# Nanobody variants against a DUF2853 domain-containing protein

The target is a DUF2853 domain-containing protein, or possibly one domain of it.

Target sequence: MTDYLADVKKYDAAADEAVVGKIVKHLGIALRNRDSSLVSASDPEELARVKASWCGKKLGVTDDSADKAIATVAKAMAADRSKSRVTFYYLVAKELGKLQSL

Starting nanobody, numbered sequentially along the chain: EVQLLESGGGEVQPGGSLRLSCAASGFDIDDYYMSWYRQAPGKQREWVSTIDLFGNTYYAESVKGRFTISRDNAKNTLYLQMSSLRAEDTAVYYCAKAEWVTELGDLSDVDYWGQGTLVTVKP

Structure prediction before any mutation:
Amino acid sequence: MTDYLADVKKYDAAADEAVVGKIVKHLGIALRNRDSSLVSASDPEELARVKASWCGKKLGVTDDSADKAIATVAKAMAADRSKSRVTFYYLVAKELGKLQSL
Amino acid sequence: EVQLLESGGGEVQPGGSLRLSCAASGFDIDDYYMSWYRQAPGKQREWVSTIDLFGNTYYAESVKGRFTISRDNAKNTLYLQMSSLRAEDTAVYYCAKAEWVTELGDLSDVDYWGQGTLVTVKP
Repeated sequence: MTDYLADVKKYDAAADEAVVGKIVKHLGIALRNRDSSLVSASDPEELARVKASWCGKKLGVTDDSADKAIATVAKAMAADRSKSRVTFYYLVAKELGKLQSL
Repeated sequence: EVQLLESGGGEVQPGGSLRLSCAASGFDIDDYYMSWYRQAPGKQREWVSTIDLFGNTYYAESVKGRFTISRDNAKNTLYLQMSSLRAEDTAVYYCAKAEWVTELGDLSDVDYWGQGTLVTVKP
């Protein structure tokens, strides 16, 4: 049972299953671990990982727009104490206009 | 250019220990899935261990409790600490890099292989 698309759709009802699936594939077996399946938005090292690895390496965005996108998504998901990494990564890519490049 | 250079293989008595190293260049090992595989004479290459993007570690049942995968990001080097070695552990050991791993031990996920280092456990 895969809840990832449903969780993303809480924030973007138009989310494309194929795009979410590519993010799930990227994260792979790490999603089997609770800590690596979640993002702690209050942890500066966690957010630096999202910027360097997801935004920079995967999405090609290394400037301050990545920081701004991450901050925007962290605020949008503030009510969710168990922030899904799949959803977080999806929303960051959407904020940066990079969903189609996946 | 991506390179994976294994070292540390050799001959060892049963019950002995070895530490394998895989020096990586051309990429940062903490951005990828890094794995060890092994191939005994006349057998298919089989999965041994994986460390994922977040440092979680995974082991084949046959080596669990005896082998430890680790990495040193500052040296860009992957390790396999092997202990309680048995004759059936004799094989060429390969370092492997993958962008994603959705099923442990799936050879088709591997982007790059090292040339291998031979481990021989004397009978």

Nothing here has been measured: the structures and the effects on binding are all computed predictions.

## Phe54 in CDR2 and Val101 in CDR3

The first round makes the swap p.Phe54Leu in CDR2. Judged against the starting design, the variant's predicted hold on the target is neither firmer nor looser. Phe54 lies against target Leu27, Ala30, Ser36, Arg49 and Arg85, all in helices. The smaller leucine gives up Leu27 and Arg49, while binder Asp52 picks up target Ile29 and binder Leu53 picks up target His26, which may offset the loss. The start remains the parent sequence, meaning the best design so far, on which each new swap is made.

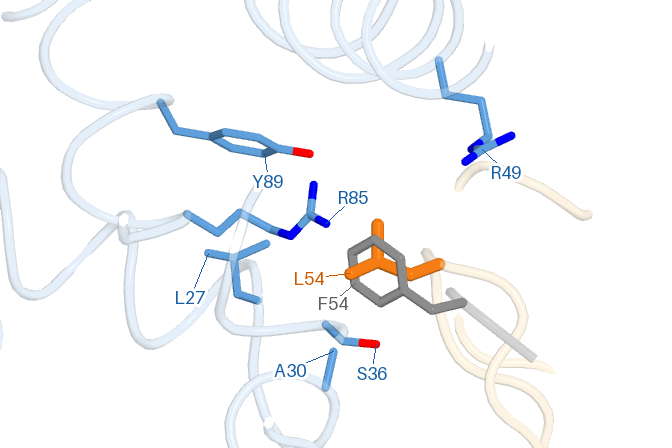
The p.Phe54Leu swap, with the old side chain in gray, the new one in orange, and target Leu27, Ala30, Ser36, Arg49, Arg85 and Tyr89 in blue. Dashes in these pictures mark polar contacts in a single prediction; only those that persist from model to model count as bonds in the text.

The sequence containing p.Phe54Gly is predicted to bind about as tightly as the parent. Glycine makes no lasting contact, and the nanobody shifts on the target. Binder Asp31, Tyr33 and Asp52 lose their respective contacts with target Lys57, Leu27 and Ala30. Asp31 ends up near the like charge of target Glu45, and binder Thr102 meets target His26. The ring seems dispensable if the binder can settle differently, but the parent stays.

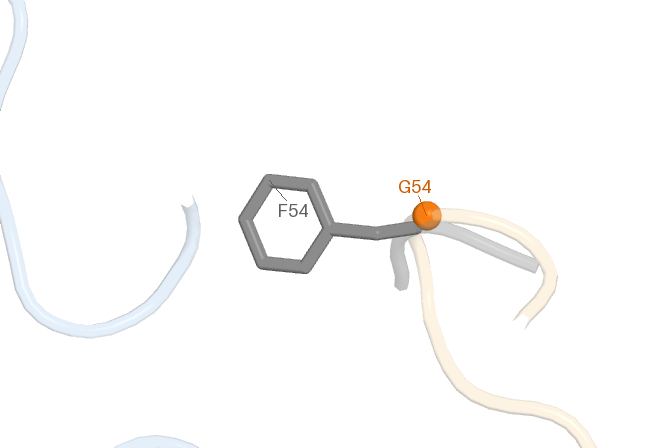
The p.Phe54Gly site, with the old binder laid onto the new pose and no target residue near enough to draw.

Under p.Phe54Ile, predicted binding is far worse. The variant cannot be placed reliably on the target, so there are no new contacts to read. Isoleucine is about as large and as hydrophobic as the tolerated leucine, which points to shape: it branches at the beta carbon, right beside the backbone, and this loop may not accommodate that.

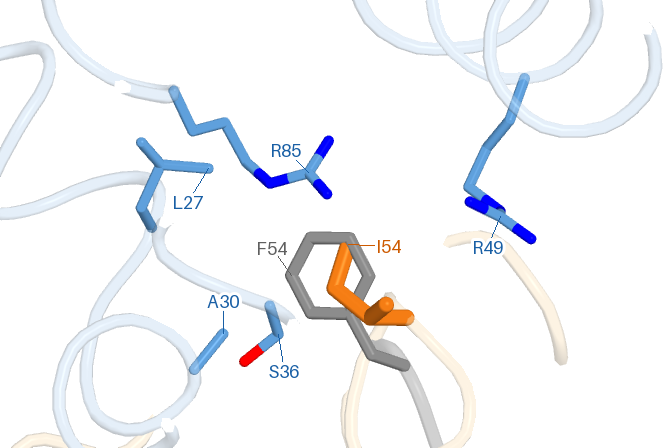
The p.Phe54Ile swap among target Leu27, Ala30, Ser36, Arg49 and Arg85.

Following p.Val101Pro in CDR3, the modelled complex is much less stable. Val101 both rests against target Ile29 and shares a main-chain hydrogen bond with it, whereas the proline variant has no well-defined binding mode. Proline lacks an amide hydrogen and restricts the backbone, and either property could spoil that pairing.

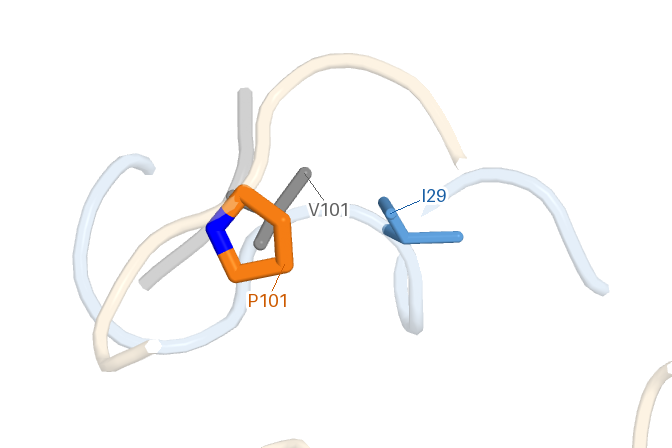
The p.Val101Pro swap beside target Ile29.

Back in CDR2, it would seem that p.Phe54Thr leaves predicted affinity far lower. No dependable arrangement replaces the contacts of the phenyl ring. Threonine is smaller and more polar than isoleucine but shares its beta branch, which strengthens the suspicion that branching is the trouble.

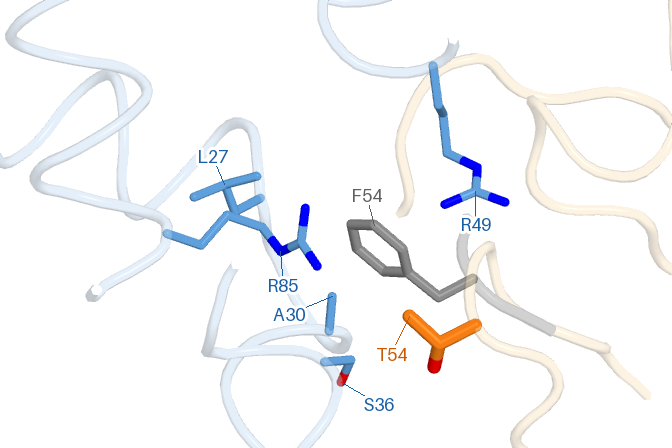
The p.Phe54Thr swap, shown with target Leu27, Ala30, Ser36, Arg49 and Arg85.

Compared with the parent sequence, the p.Phe54Glu variant's computed hold is far looser. One might expect glutamate to pair with target Arg49 or Arg85, yet no convincing complex emerges. The site also includes target Leu27 and Ala30, and stripping water from a carboxylate beside them may cost more than the arginines repay. Phe54 and Val101 both stay.

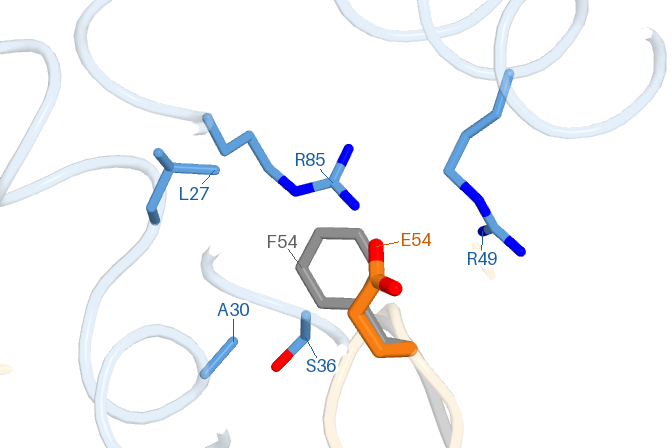
The p.Phe54Glu variant laid onto the earlier design's pose, with target Leu27, Ala30, Ser36, Arg49 and Arg85.

## CDR1 and CDR3 around target Lys57 and Ile29

The sequence containing p.Asp31Tyr, in CDR1, is expected to bind with essentially unchanged tightness. Tyrosine leans on target Lys57, as the aspartate does. Elsewhere, binder Asp52 leaves target Ala30, and binder Tyr58 loses its hydrogen bond to the backbone of target Ile29. An acid at position 31 is apparently not essential in this background, and the swap is not kept.

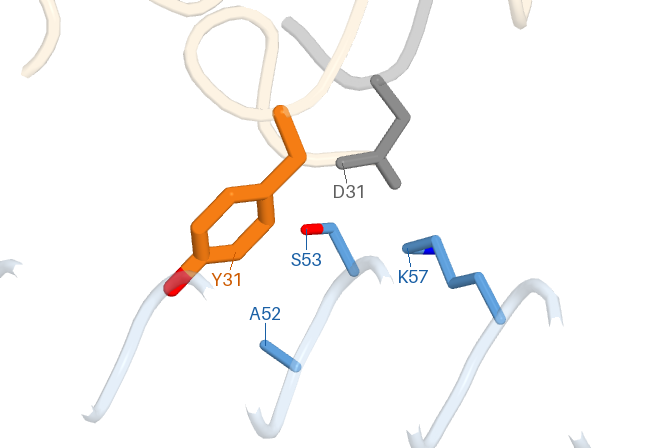
The p.Asp31Tyr swap near target Ala52, Ser53 and Lys57.

Under p.Tyr32Lys, one position along, predicted binding is better. Neither the tyrosine nor the lysine keeps a consistent contact with the target, but binder Asp30 now forms a salt bridge with target Lys57. The benefit is therefore probably indirect, with lysine perhaps changing how CDR1 presents its acidic side chains. This variant becomes the parent sequence.

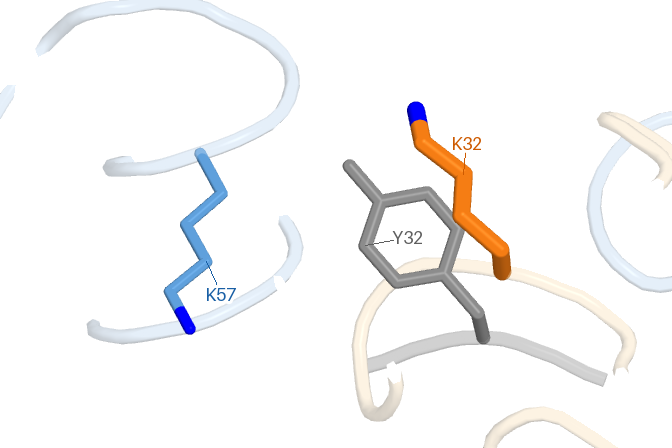
The p.Tyr32Lys swap, with target Lys57 drawn.

Following p.Tyr33Trp, also in CDR1, the complex is predicted to be much less stable. In the parent, Tyr33 sits against target Ile29 and hydrogen bonds to the backbone of target His26 and Leu27. With tryptophan, the nanobody's placement becomes uncertain. A ring already so close to the target's main chain probably leaves little room for the broader indole.

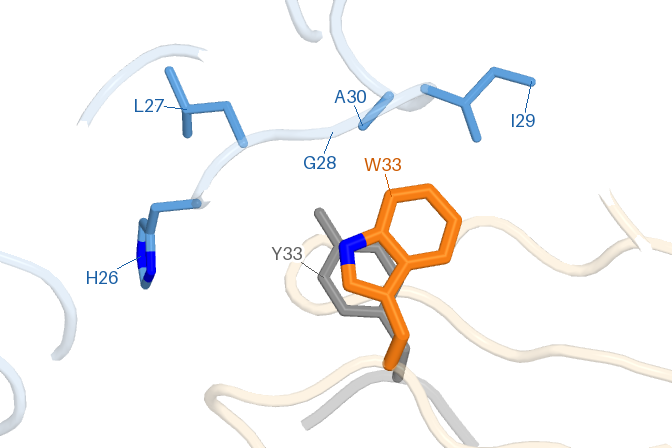
The p.Tyr33Trp swap alongside target His26, Leu27, Gly28, Ile29 and Ala30.

In CDR3, p.Trp100Tyr appears to leave computed affinity higher. Tryptophan touches only target Lys25. Tyrosine keeps that contact, adds target His26 and hydrogen bonds to target Lys58. A slimmer ring with a polar tip plausibly suits this lysine-rich patch, lying along one side chain while accepting a hydrogen bond from another. Tyr100 joins Lys32 in the parent sequence.

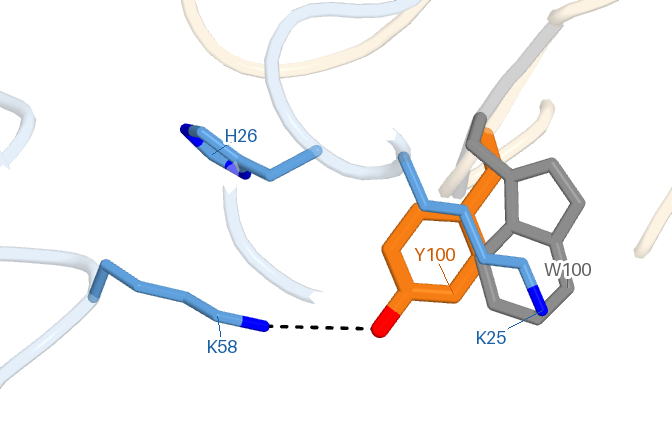
The p.Trp100Tyr swap with target Lys25, His26 and Lys58.

Judged against this new parent, the p.Asp31Leu variant's predicted hold is far looser. Asp31 by now makes a salt bridge with target Lys57, and leucine still touches the lysine but cannot pair with its charge. The hydrogen bond from binder Tyr58 to the target Ile29 backbone also goes. The lost salt bridge may matter in this background, but uncharged tyrosine is tolerated in the starting one, where it loses the same Tyr58 bond, so the contacts do not fully explain so large a drop.

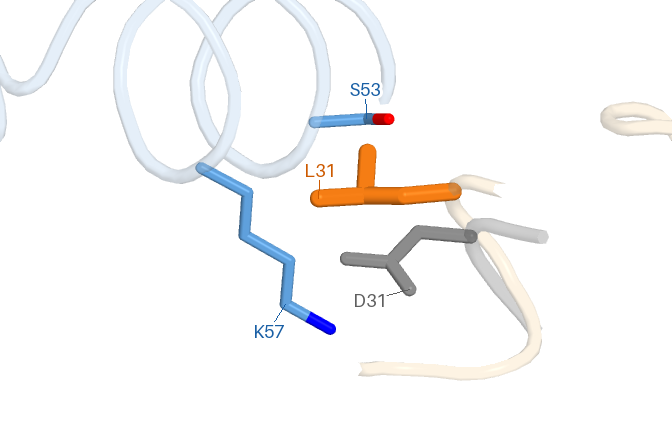
The p.Asp31Leu swap next to target Ser53 and Lys57.

The sequence containing p.Leu104Asp, in CDR3, is modelled as binding much more loosely. Leu104 is part of the cluster of binder side chains around target Ile29, and the aspartate variant finds no trustworthy position on the target. The likely reason is that a short, charged group neither covers the isoleucine nor sheds its water readily beside it.

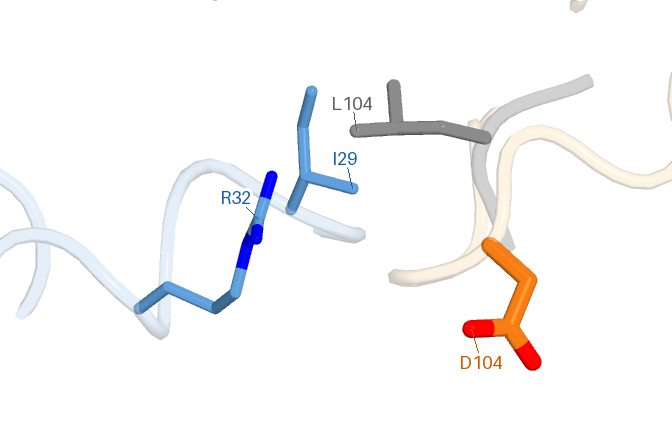
The p.Leu104Asp swap by target Ile29 and Arg32.

With p.Tyr33Phe in CDR1, computed binding is better. The ring stays on target Ile29, while removing the hydroxyl ends the hydrogen bonds to the backbone of target His26 and Leu27. Binder Tyr58 also loses its bond to the Ile29 backbone. Losses alone do not explain a gain, though the hydroxyl may cost more to bury than its bonds return. Taken with the tryptophan result, this suggests that a compact ring fits best. Phe33 is carried forward.

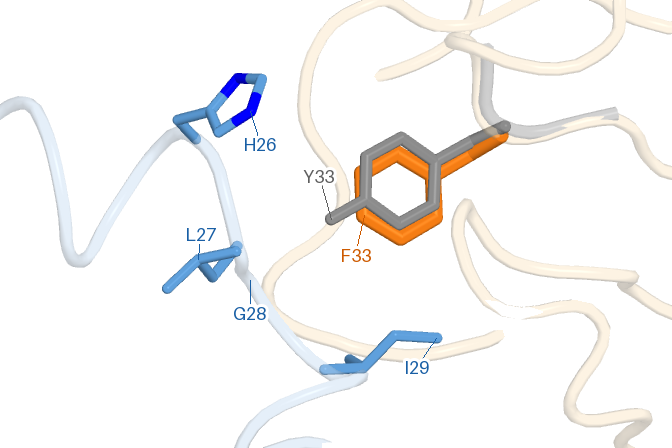
The p.Tyr33Phe swap facing target His26, Leu27, Gly28 and Ile29.

## CDR2 near target Asn33 and Ser36

Following p.Asn56Leu, the modelled complex is far less stable. Asn56 lies against Asn33, in a loop of the target, and hydrogen bonds to target Ser36. Leucine preserves the Asn33 contact but has no polar group to offer the serine, and binder Asp52 also comes away from target Ala30. Since the two side chains are similar in size, the amide's hydrogen bonding is probably what counts.

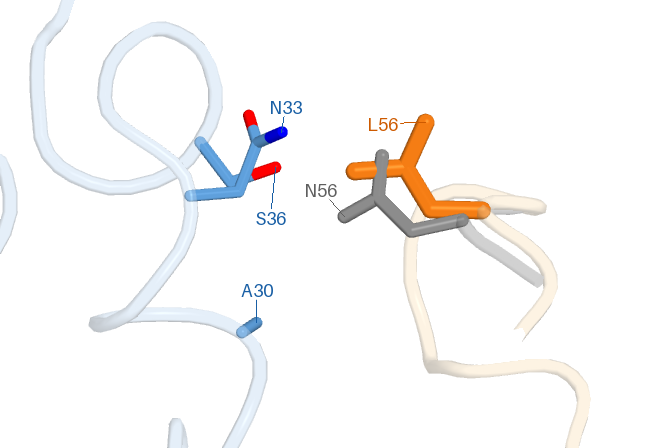
The p.Asn56Leu swap among target Ala30, Asn33 and Ser36.

It would seem that p.Tyr58Trp leaves predicted affinity about where it is. In the current parent, Tyr58 simply rests on target Ile29. Tryptophan does so too and extends to target Arg32, while binder Asn56 gains a hydrogen bond to target Asn33. There appears to be room for a larger ring here, but the added contacts bring no clear advantage, and Tyr58 stays.

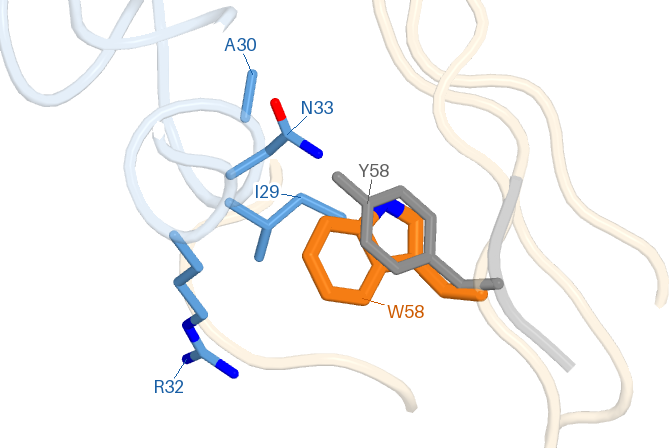
The p.Tyr58Trp swap with target Ile29, Ala30, Arg32 and Asn33.

## Beside target Lys57, Lys25 and Arg32

Set against the parent sequence, the p.Asp31Ser variant's expected hold is neither firmer nor looser. In this parent, Asp31 touches target Lys57 without a salt bridge, so there may be little to lose. Serine only grazes the lysine, and binder Tyr58 regains its hydrogen bond to the target Ile29 backbone. Asp31 is retained.

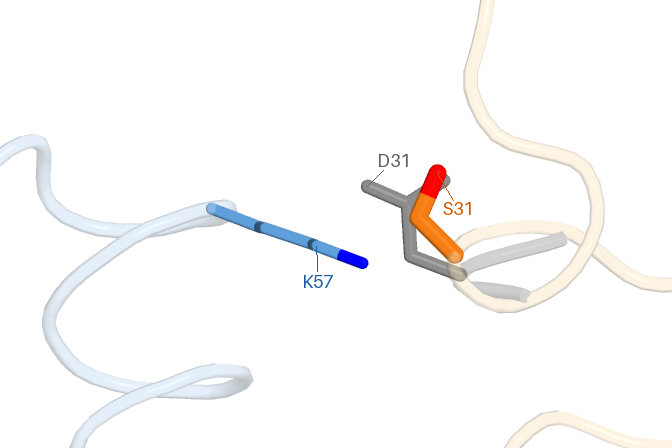
The p.Asp31Ser swap near target Lys57.

The sequence containing p.Thr102Glu, in CDR3, is predicted to bind about as tightly as the parent. The backbone hydrogen bond from this position to target Arg32 survives, as one might expect of a main-chain contact. Glutamate also lies against target Lys25 but forms no salt bridge with it, which may be why the added charge earns nothing. The parent is unchanged.

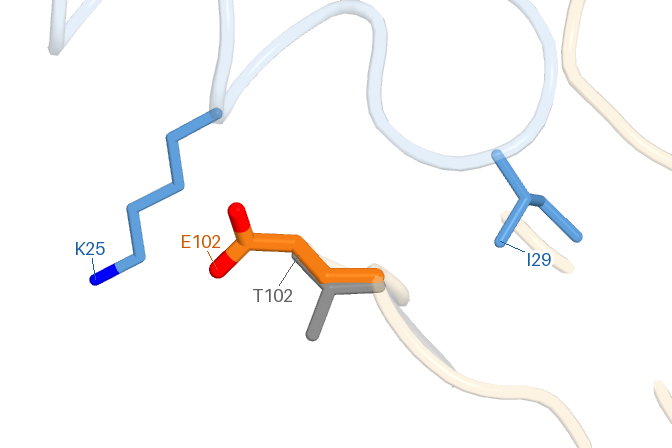
The p.Thr102Glu swap, shown with target Lys25 and Ile29.

## The interface as a whole

The best design of the series carries p.Tyr32Lys, p.Tyr33Phe and p.Trp100Tyr. It is predicted to bind far better than the start, and its interface is modelled with confidence.

Final sequence: EVQLLESGGGEVQPGGSLRLSCAASGFDIDDKFMSWYRQAPGKQREWVSTIDLFGNTYYAESVKGRFTISRDNAKNTLYLQMSSLRAEDTAVYYCAKAEYVTELGDLSDVDYWGQGTLVTVKP

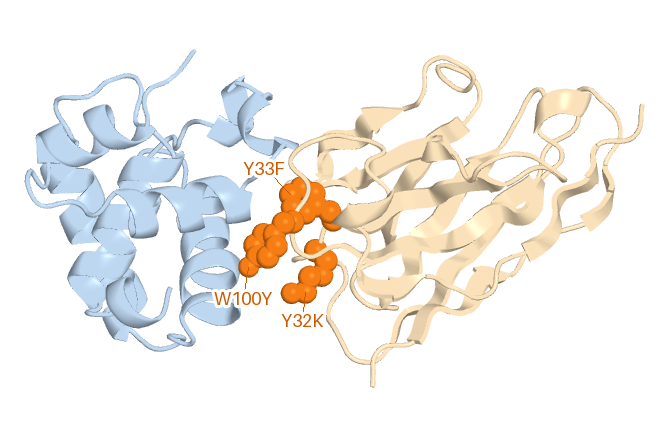
The whole final complex, with the target in pale blue, the binder in pale orange and the side chains that differ from the start as orange spheres.

The predictions favor a binder that surrounds target Ile29 with nonpolar surface, supplied here by Phe33, Tyr58, Val101 and Leu104. Phenylalanine does best of the rings tried at position 33, while position 58 takes tyrosine or tryptophan. CDR3 also uses its backbone, bonding from Val101 to target Ile29 and from Thr102 to target Arg32, which additionally forms a salt bridge with binder Glu103. At position 100, tyrosine is preferred to tryptophan against target Lys25 and His26, although its bond to target Lys58 is absent from the final model.

In CDR2, the predictions favor a hydrogen-bonding side chain at position 56, facing target Ser36. Phe54 covers a broad helical patch, yet leucine does about as well, as does glycine with a shifted pose. In CDR1, they favor lysine at position 32, with binder Asp28 and Asp30 pairing with target Lys57. Position 31 accepts aspartate, tyrosine or serine in the backgrounds tried.

The choices to avoid, on these predictions, are a beta-branched residue or glutamate at binder position 54, tryptophan at 33, leucine at 31 or 56, proline at 101 and aspartate at 104.